# Design review of a minibinder against Chitinophaga acylphosphatase

The target was acylphosphatase from Chitinophaga.

Target sequence: MTTQSIIHKEIIIKGHVQGVGFRVNAKRVAESMKVQGQVKNLLDGSVWIMAEATPENMENFISWCKSGPAMAVVKEVNVTDGEVEHIKGFTILYS

Starting binder sequence: MTEEQRKFFEKNSRILAKIREKLLKEIEESGGKKRRKAEEELEKVHIGSNLLDILIPEILEAEQ

Structure prediction before any mutation:
């Protein structure tokens, strides 16, 4: 059995994305895709995600973020690299 | 999610989004007291958005 190195991404999702169930659905999708990380609402109306996964799982997760849940209208998804922190679990932050 | 619940969340999330847009514009274009007041109101909108998002998981669980 081989293991792939995980990568770390910061994802900023803009549009009509708060108050529409984005964070709870992101957690469910992340868990199904073996993505670790954190998600929160930002003051400017965007959703912020810090994610860690294999490259393939990360690609699938980001693809989902471009659509989001049914009530969301995603206008823009900005992705930047970061250093791997080895986050365990996928957690919704409320602050 | 029932039709009534969906309409509730769509209505309130849209209202909060419109208020946020107006406040962000005010913050960008104003200074002093007017800007600070808009920043205070934006924090209230942020709390409202978080509250709506807390209620949605309960509804999804009820649909199982």
């Amino acid at each position: 059995m081989t293991t792939q190195s995980i990568i770390h991404k910061e994802i900023i999702i803009k549009g009509h994305v708060q108050g529409v169930g984005f964070r709870v659905n992101a957690k469910r999708v992340a868990e199904s895709m073996k993505v670790q990380g954190q998600v929160k609402n930002l003051l400017d109306g965007s959703v912020w995600i810090m994610a860690e996964a294999t490259p393939e799982n990360m690609e699938n997760f980001i693809s989902w973020c471009k659509s989001g849940p049914a009530m969301a209208v995603v206008k823009e998804v900005n992705v930047t690299d970061g250093e791997v922190e080895h986050i365990k679990g996928f957690t919704i932050l409320y602050s | 999610m029932t039709e009534e619940q969906r309409k509730f969340f769509e209505k309130n999330s849209r209202i909060l989004a419109k208020i946020r847009e107006k406040l962000l514009k005010e913050i960008e274009e104003s200074g002093g007291k007017k800007r600070r007041k808009a920043e205070e109101e934006l924090e209230k909108v942020h709390i409202g958005s978080n509250l709506l998002d807390i209620l949605i998981p309960e509804i999804l669980e009820a649909e199982q």

All structures and binding outcomes here came from computation, not experiment.

## 1. Position 58

Changing the binder's glutamate 58 to leucine put this candidate far ahead of the starting design in the prediction. Neither side chain, on helix 2, made lasting contact with the target, although binder Leu42 gained packing against target Leu43. The benefit may have been indirect, with leucine supporting the binder's fold or removing an unfavorable charge. This candidate became the working design.

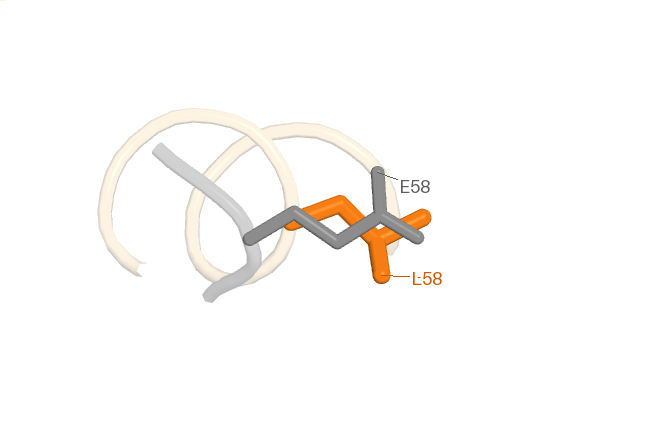
Glutamate 58 to leucine, with the old side chain gray and the new one orange; target residues, blue in the close-ups, were too distant to draw here. In every panel, a dashed line is a polar contact in that particular model; some don't hold up in repeat predictions, and the text doesn't count them.

## 2. Position 26

With glutamate 26 changed to isoleucine, the candidate came out about level with the working design in the prediction. This helix 1 position did not engage the target with either a charged or a nonpolar side chain, and the edit was not kept.

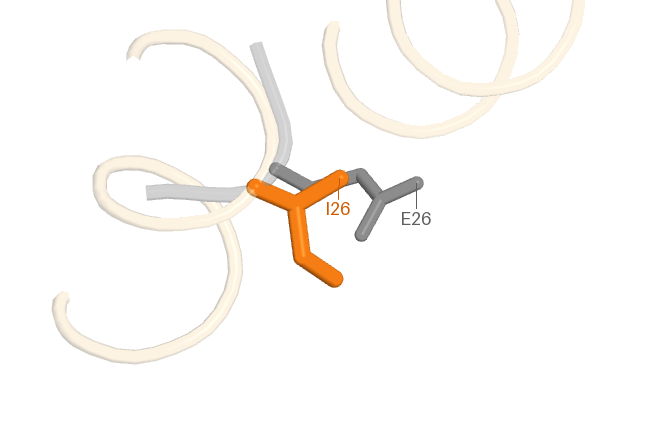
Glutamate 26 to isoleucine, with no target residue near enough to show.

## 3. Positions 44 and 49

Two helix 2 edits, lysine 44 to isoleucine and serine 49 to aspartate, together came out far behind in the prediction. Position 44 had no stable target contact in either form. Binder Ser49 had hydrogen-bonded to target Gln18, whereas aspartate lay against Gln18 and Gly19 without that bond, possibly leaving its charge poorly satisfied. Other contacts shifted too, including the loss of binder Arg6 packing against target Met71. Neither edit was kept, and this candidate alone could not separate their effects.

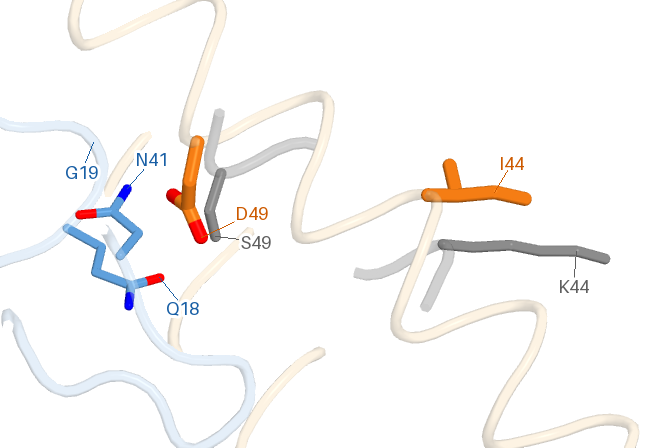
Serine 49 to aspartate and lysine 44 to isoleucine, with target Gln18, Gly19 and Asn41.

## 4. Positions 14 and 24

The prediction placed arginine 14 to glutamine, combined with leucine 24 to asparagine, far behind the working design. On helix 1, Arg14 had rested against target His16 and Leu24 against target Asp44. Glutamine lost the His16 contact, and asparagine only grazed target Leu43 and Asp44. Thinner packing at either site could have explained the result, and both edits were dropped.

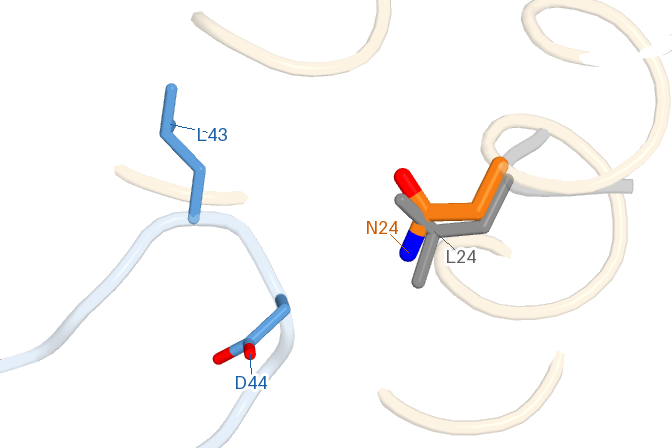
Leucine 24 to asparagine, beside target Leu43 and Asp44.

## 5. Position 44

On its own, lysine 44 to isoleucine came out far behind in the prediction and was discarded. Neither residue held a target contact from this helix 2 site, so local contacts did not explain the loss. Binder Arg6 again left target Met71, perhaps reflecting a subtle change in fold or placement. Because this edit was harmful by itself, candidate 3 could not be read as a verdict on aspartate at position 49.

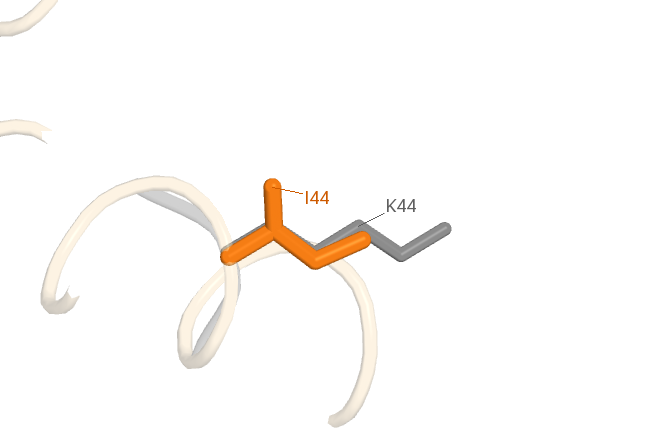
Lysine 44 to isoleucine, with no target residue within drawing range.

## 6. Position 52

Changing leucine 52 to lysine left the candidate far behind in the prediction. Leu52, on helix 2, had sat against target Gly19, and the lysine variant could not be placed reliably on the target. Glycine leaves its backbone open to close packing, which probably suited a nonpolar side chain better than a charged one that needs water around it. Leucine stayed.

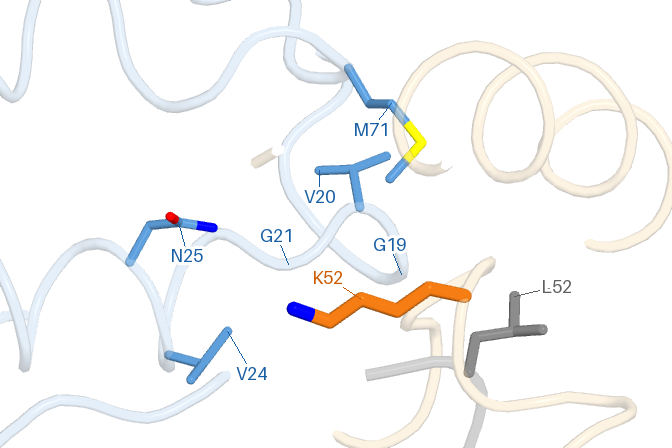
Leucine 52 to lysine, overlaid on the earlier design's pose, with target Gly19, Val20, Gly21, Val24, Asn25 and Met71.

## 7. Position 54

The candidate carrying isoleucine 54 to proline came out far behind in the prediction. Ile54 had touched target Tyr94 in the starting design but had no persistent contact in the working design. With proline, the binder's placement became uncertain. Proline lacks the backbone hydrogen-bond donor a helix needs, so it probably distorted helix 2 beside the contacting residues Leu52 and Asp53. The edit was dropped.

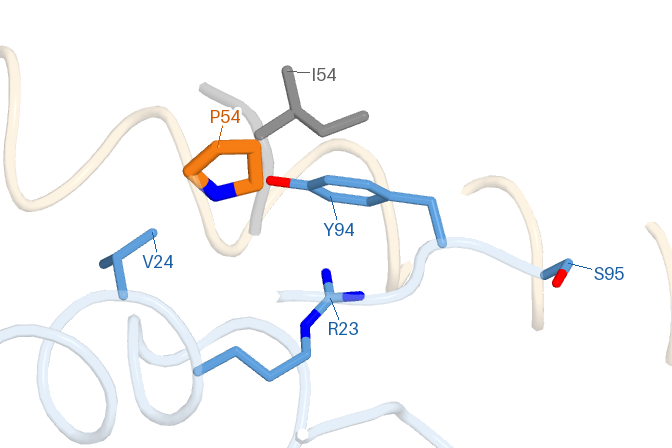
Isoleucine 54 to proline, with target Arg23, Val24, Tyr94 and Ser95.

## 8. Position 20

Arginine 20 to glutamine fell far behind the working design in the prediction. From helix 1, Arg20 had hydrogen-bonded to target Gln18 and lain along target Asp44 and Gly45. The variant yielded no dependable binding arrangement and was not kept. Glutamine can form hydrogen bonds, but it may have lacked the necessary reach, or the positive charge that suited the acidic Asp44.

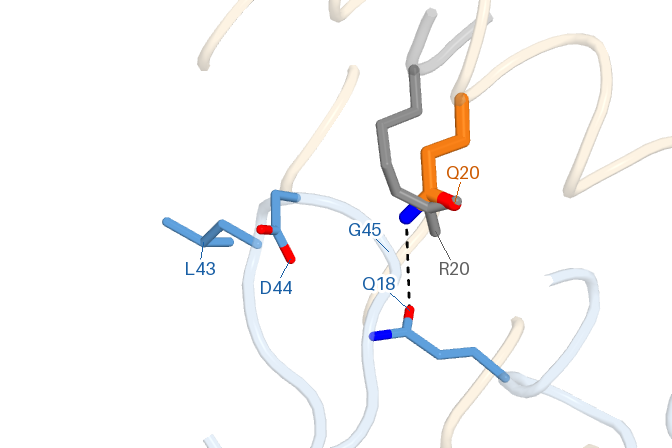
Arginine 20 to glutamine, with target Gln18, Leu43, Asp44 and Gly45.

## 9. Position 46

When histidine 46 was changed to valine, the candidate came out far behind in the prediction. The histidine on helix 2 had covered target Asn41, Leu42 and Leu43, and without it the modelled complex was unreliable. Valine is shorter and less comfortable in a helix, so it probably could not replace the broad ring. Histidine was retained.

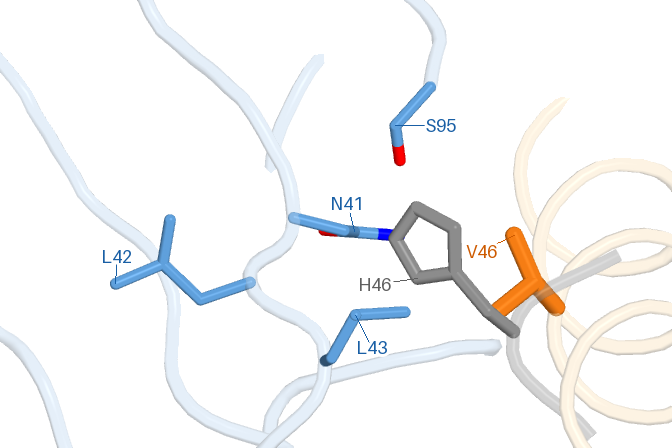
Histidine 46 to valine, with target Asn41, Leu42, Leu43 and Ser95.

## 10. Position 20 revisited

Editing arginine 20 to methionine put the candidate far behind in the prediction. No trustworthy placement emerged to replace arginine's contacts with target Gln18, Asp44 and Gly45. Neither polar glutamine nor long, nonpolar methionine had sufficed, which suggested that the site depended on arginine's combination of length, charge and hydrogen bonding. Arg20 remained.

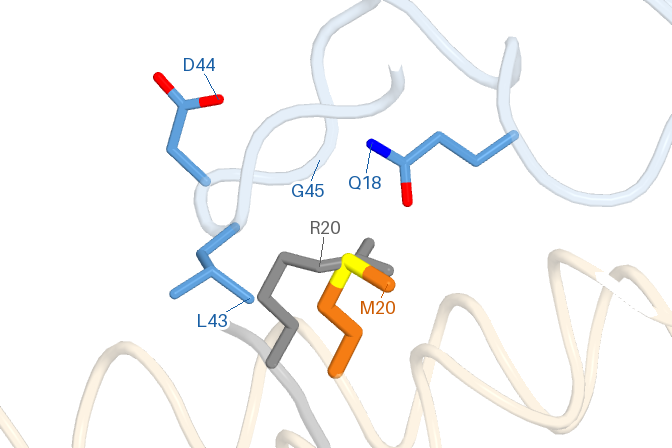
Arginine 20 to methionine, with target Gln18, Leu43, Asp44 and Gly45.

## 11. Positions 14 and 49

Arginine 14 to lysine and serine 49 to valine jointly came out far behind in the prediction. Lysine, on helix 1, kept the charge but only brushed target His16. Valine, on helix 2, still met target Gln18 but could not supply serine's hydrogen bond. Among other shifts, binder Arg20 also lost its hydrogen bond to Gln18. Leaving that glutamine without these partners was a plausible cost, but neither edit was isolated, and neither was kept.

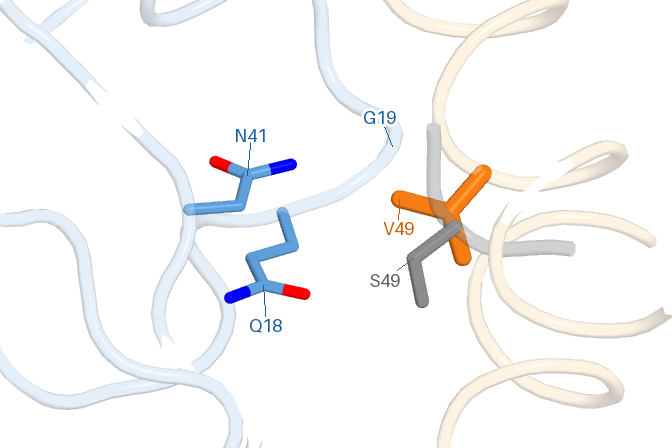
Serine 49 to valine, with target Gln18, Gly19 and Asn41.

## 12. Positions 9 and 54

This candidate paired phenylalanine 9 to isoleucine with isoleucine 54 to leucine, and it came out behind in the prediction. Position 9, on helix 1, still leaned against target Met71, while position 54 had no settled contact before or after. The aromatic ring may have fitted methionine better, but the contacts did not reveal which edit mattered. Both were set aside.

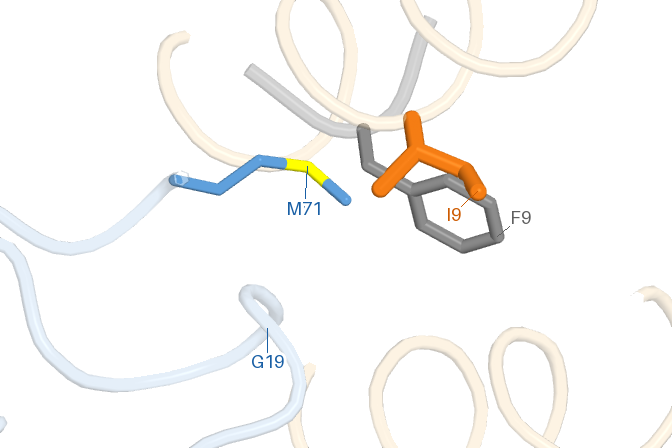
Phenylalanine 9 to isoleucine, with target Gly19 and Met71.

## 13. Positions 10 and 57

Glutamate 10 to lysine and proline 57 to glutamate together came out far ahead in the prediction. Position 10, on helix 1, kept its packing against target Met71. On helix 2, Pro57 had met only target Val24; glutamate preserved that contact, formed a salt bridge with target Arg23, and both packed against and hydrogen-bonded to target Tyr94. These additions, and the removal of a helical proline, offered a likely explanation, although lysine's share could not be separated. Both edits joined Leu58 in the working design.

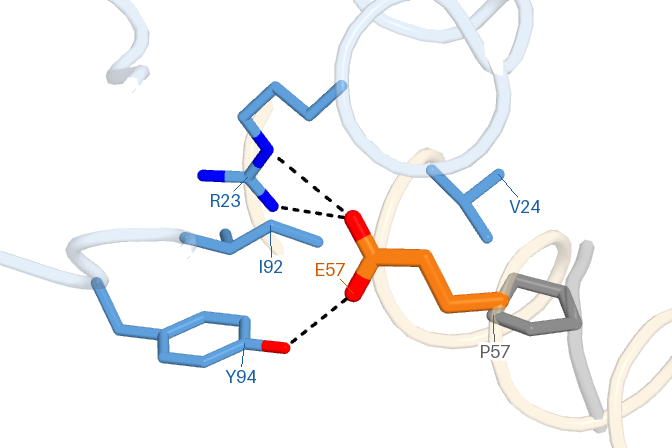
Proline 57 to glutamate, with target Arg23, Val24, Ile92 and Tyr94.

## 14. Positions 13 and 64

In the prediction, serine 13 to phenylalanine with glutamine 64 to glutamate came out far behind the new working design. On helix 1, phenylalanine extended serine's contact with target Gly19 to include Val20. At the binder's tail, glutamate turned a glancing contact with target Arg28 into a salt bridge. However, binder Arg14 lost its packing against target His16. The bulky ring may have crowded the interface, though neither edit was tested alone. The added contacts had not improved predicted binding, and both edits were dropped.

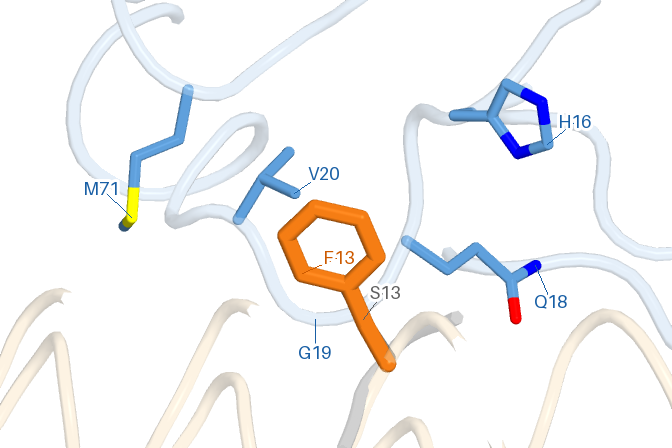
Serine 13 to phenylalanine, with target His16, Gln18, Gly19, Val20 and Met71.

## 15. Position 56

Isoleucine 56 to histidine came out behind in the prediction. Ile56, on helix 2, had packed against target Val20 and Gly21, whereas histidine reached only Gly21. Binder Phe9 and Lys10 also lost contact with target Met71. The more polar ring probably fitted this patch less well and may have shifted how helix 1 sat. Isoleucine stayed.

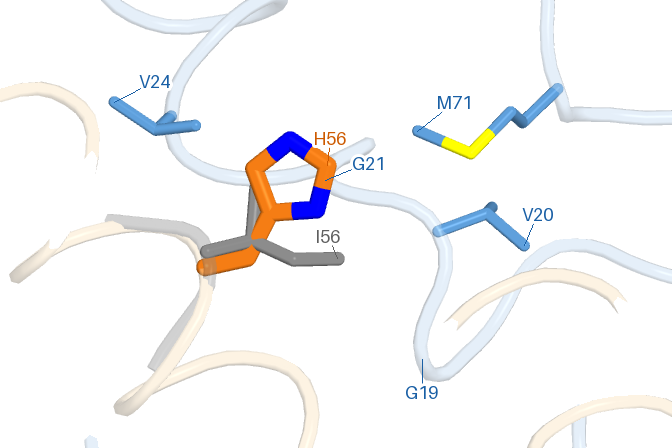
Isoleucine 56 to histidine, with target Gly19, Val20, Gly21, Val24 and Met71.

## 16. Positions 10 and 57 revisited

Changing lysine 10 to phenylalanine and glutamate 57 to leucine left the candidate behind in the prediction. Phenylalanine scarcely reached target Met71. Leucine still met target Val24 but gave up the interactions with target Arg23 and Tyr94, while binder Asp53 regained a salt bridge to Arg23. This was consistent with Glu57 contributing more than the removal of proline, although position 10 had changed too. Neither edit was kept.

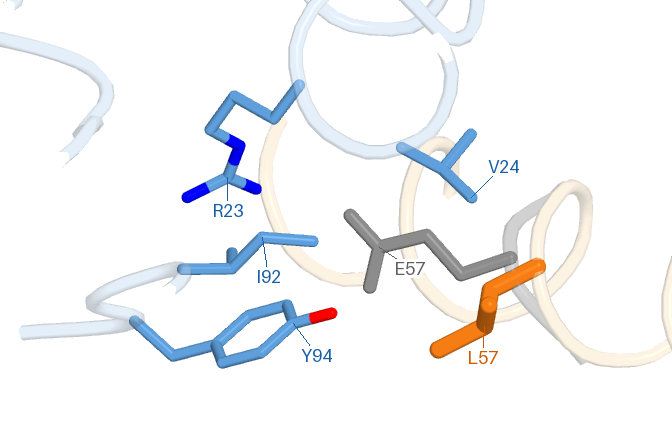
Glutamate 57 to leucine, with target Arg23, Val24, Ile92 and Tyr94.

## The resulting design

Candidate 13 was the best overall and came out far ahead of the starting design in the prediction. It carried glutamate 10 to lysine, proline 57 to glutamate and glutamate 58 to leucine, and its interface was modelled with confidence.

Final binder sequence: MTEEQRKFFKKNSRILAKIREKLLKEIEESGGKKRRKAEEELEKVHIGSNLLDILIELILEAEQ

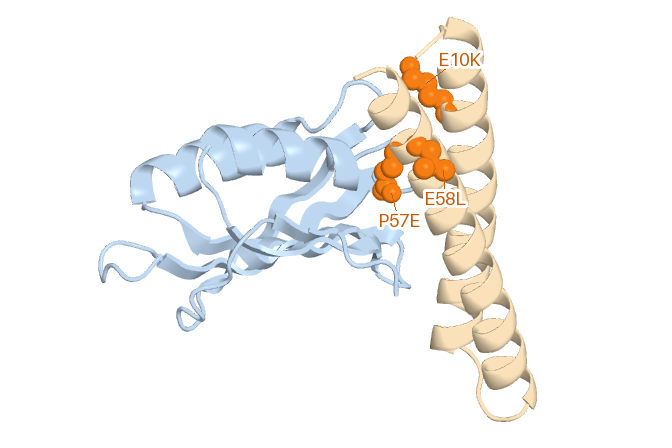
The whole final complex, with the target pale blue, the binder pale orange and the side chains that differ from the start as orange spheres.

## What the predictions favored

The predictions favored a close fit around the target loop from Gln18 to Gly21. Binder Asp53, which was never edited, hydrogen-bonded to the backbone of target Gly19, Val20 and Gly21, with the binder's nonpolar Leu52 and Ile56 packed alongside. Small serines at binder positions 13 and 49 also appeared to suit this loop, though that evidence came only from paired edits.

Along target Asn41 to Gly45, the preferred binder residues were a broad histidine ring at 46 and a long, positive arginine at 20, which also reached target Gln18. Near target Arg23 and Tyr94, the best design offered an acidic side chain at 57, while the unedited binder Asn50 hydrogen-bonded to target Arg23 and Asn41. Further packing came from binder Phe9 and Lys10 at target Met71, binder Arg14 at target His16, and binder Leu24 at target Asp44.

The binder changes to avoid, on these predictions, were lysine at 52, proline at 54, histidine at 56, valine at 46 and the neutral replacements tried at 20. Positions without direct target contact mattered as well: the predictions strongly favored lysine over isoleucine at 44, and leucine over glutamate at 58.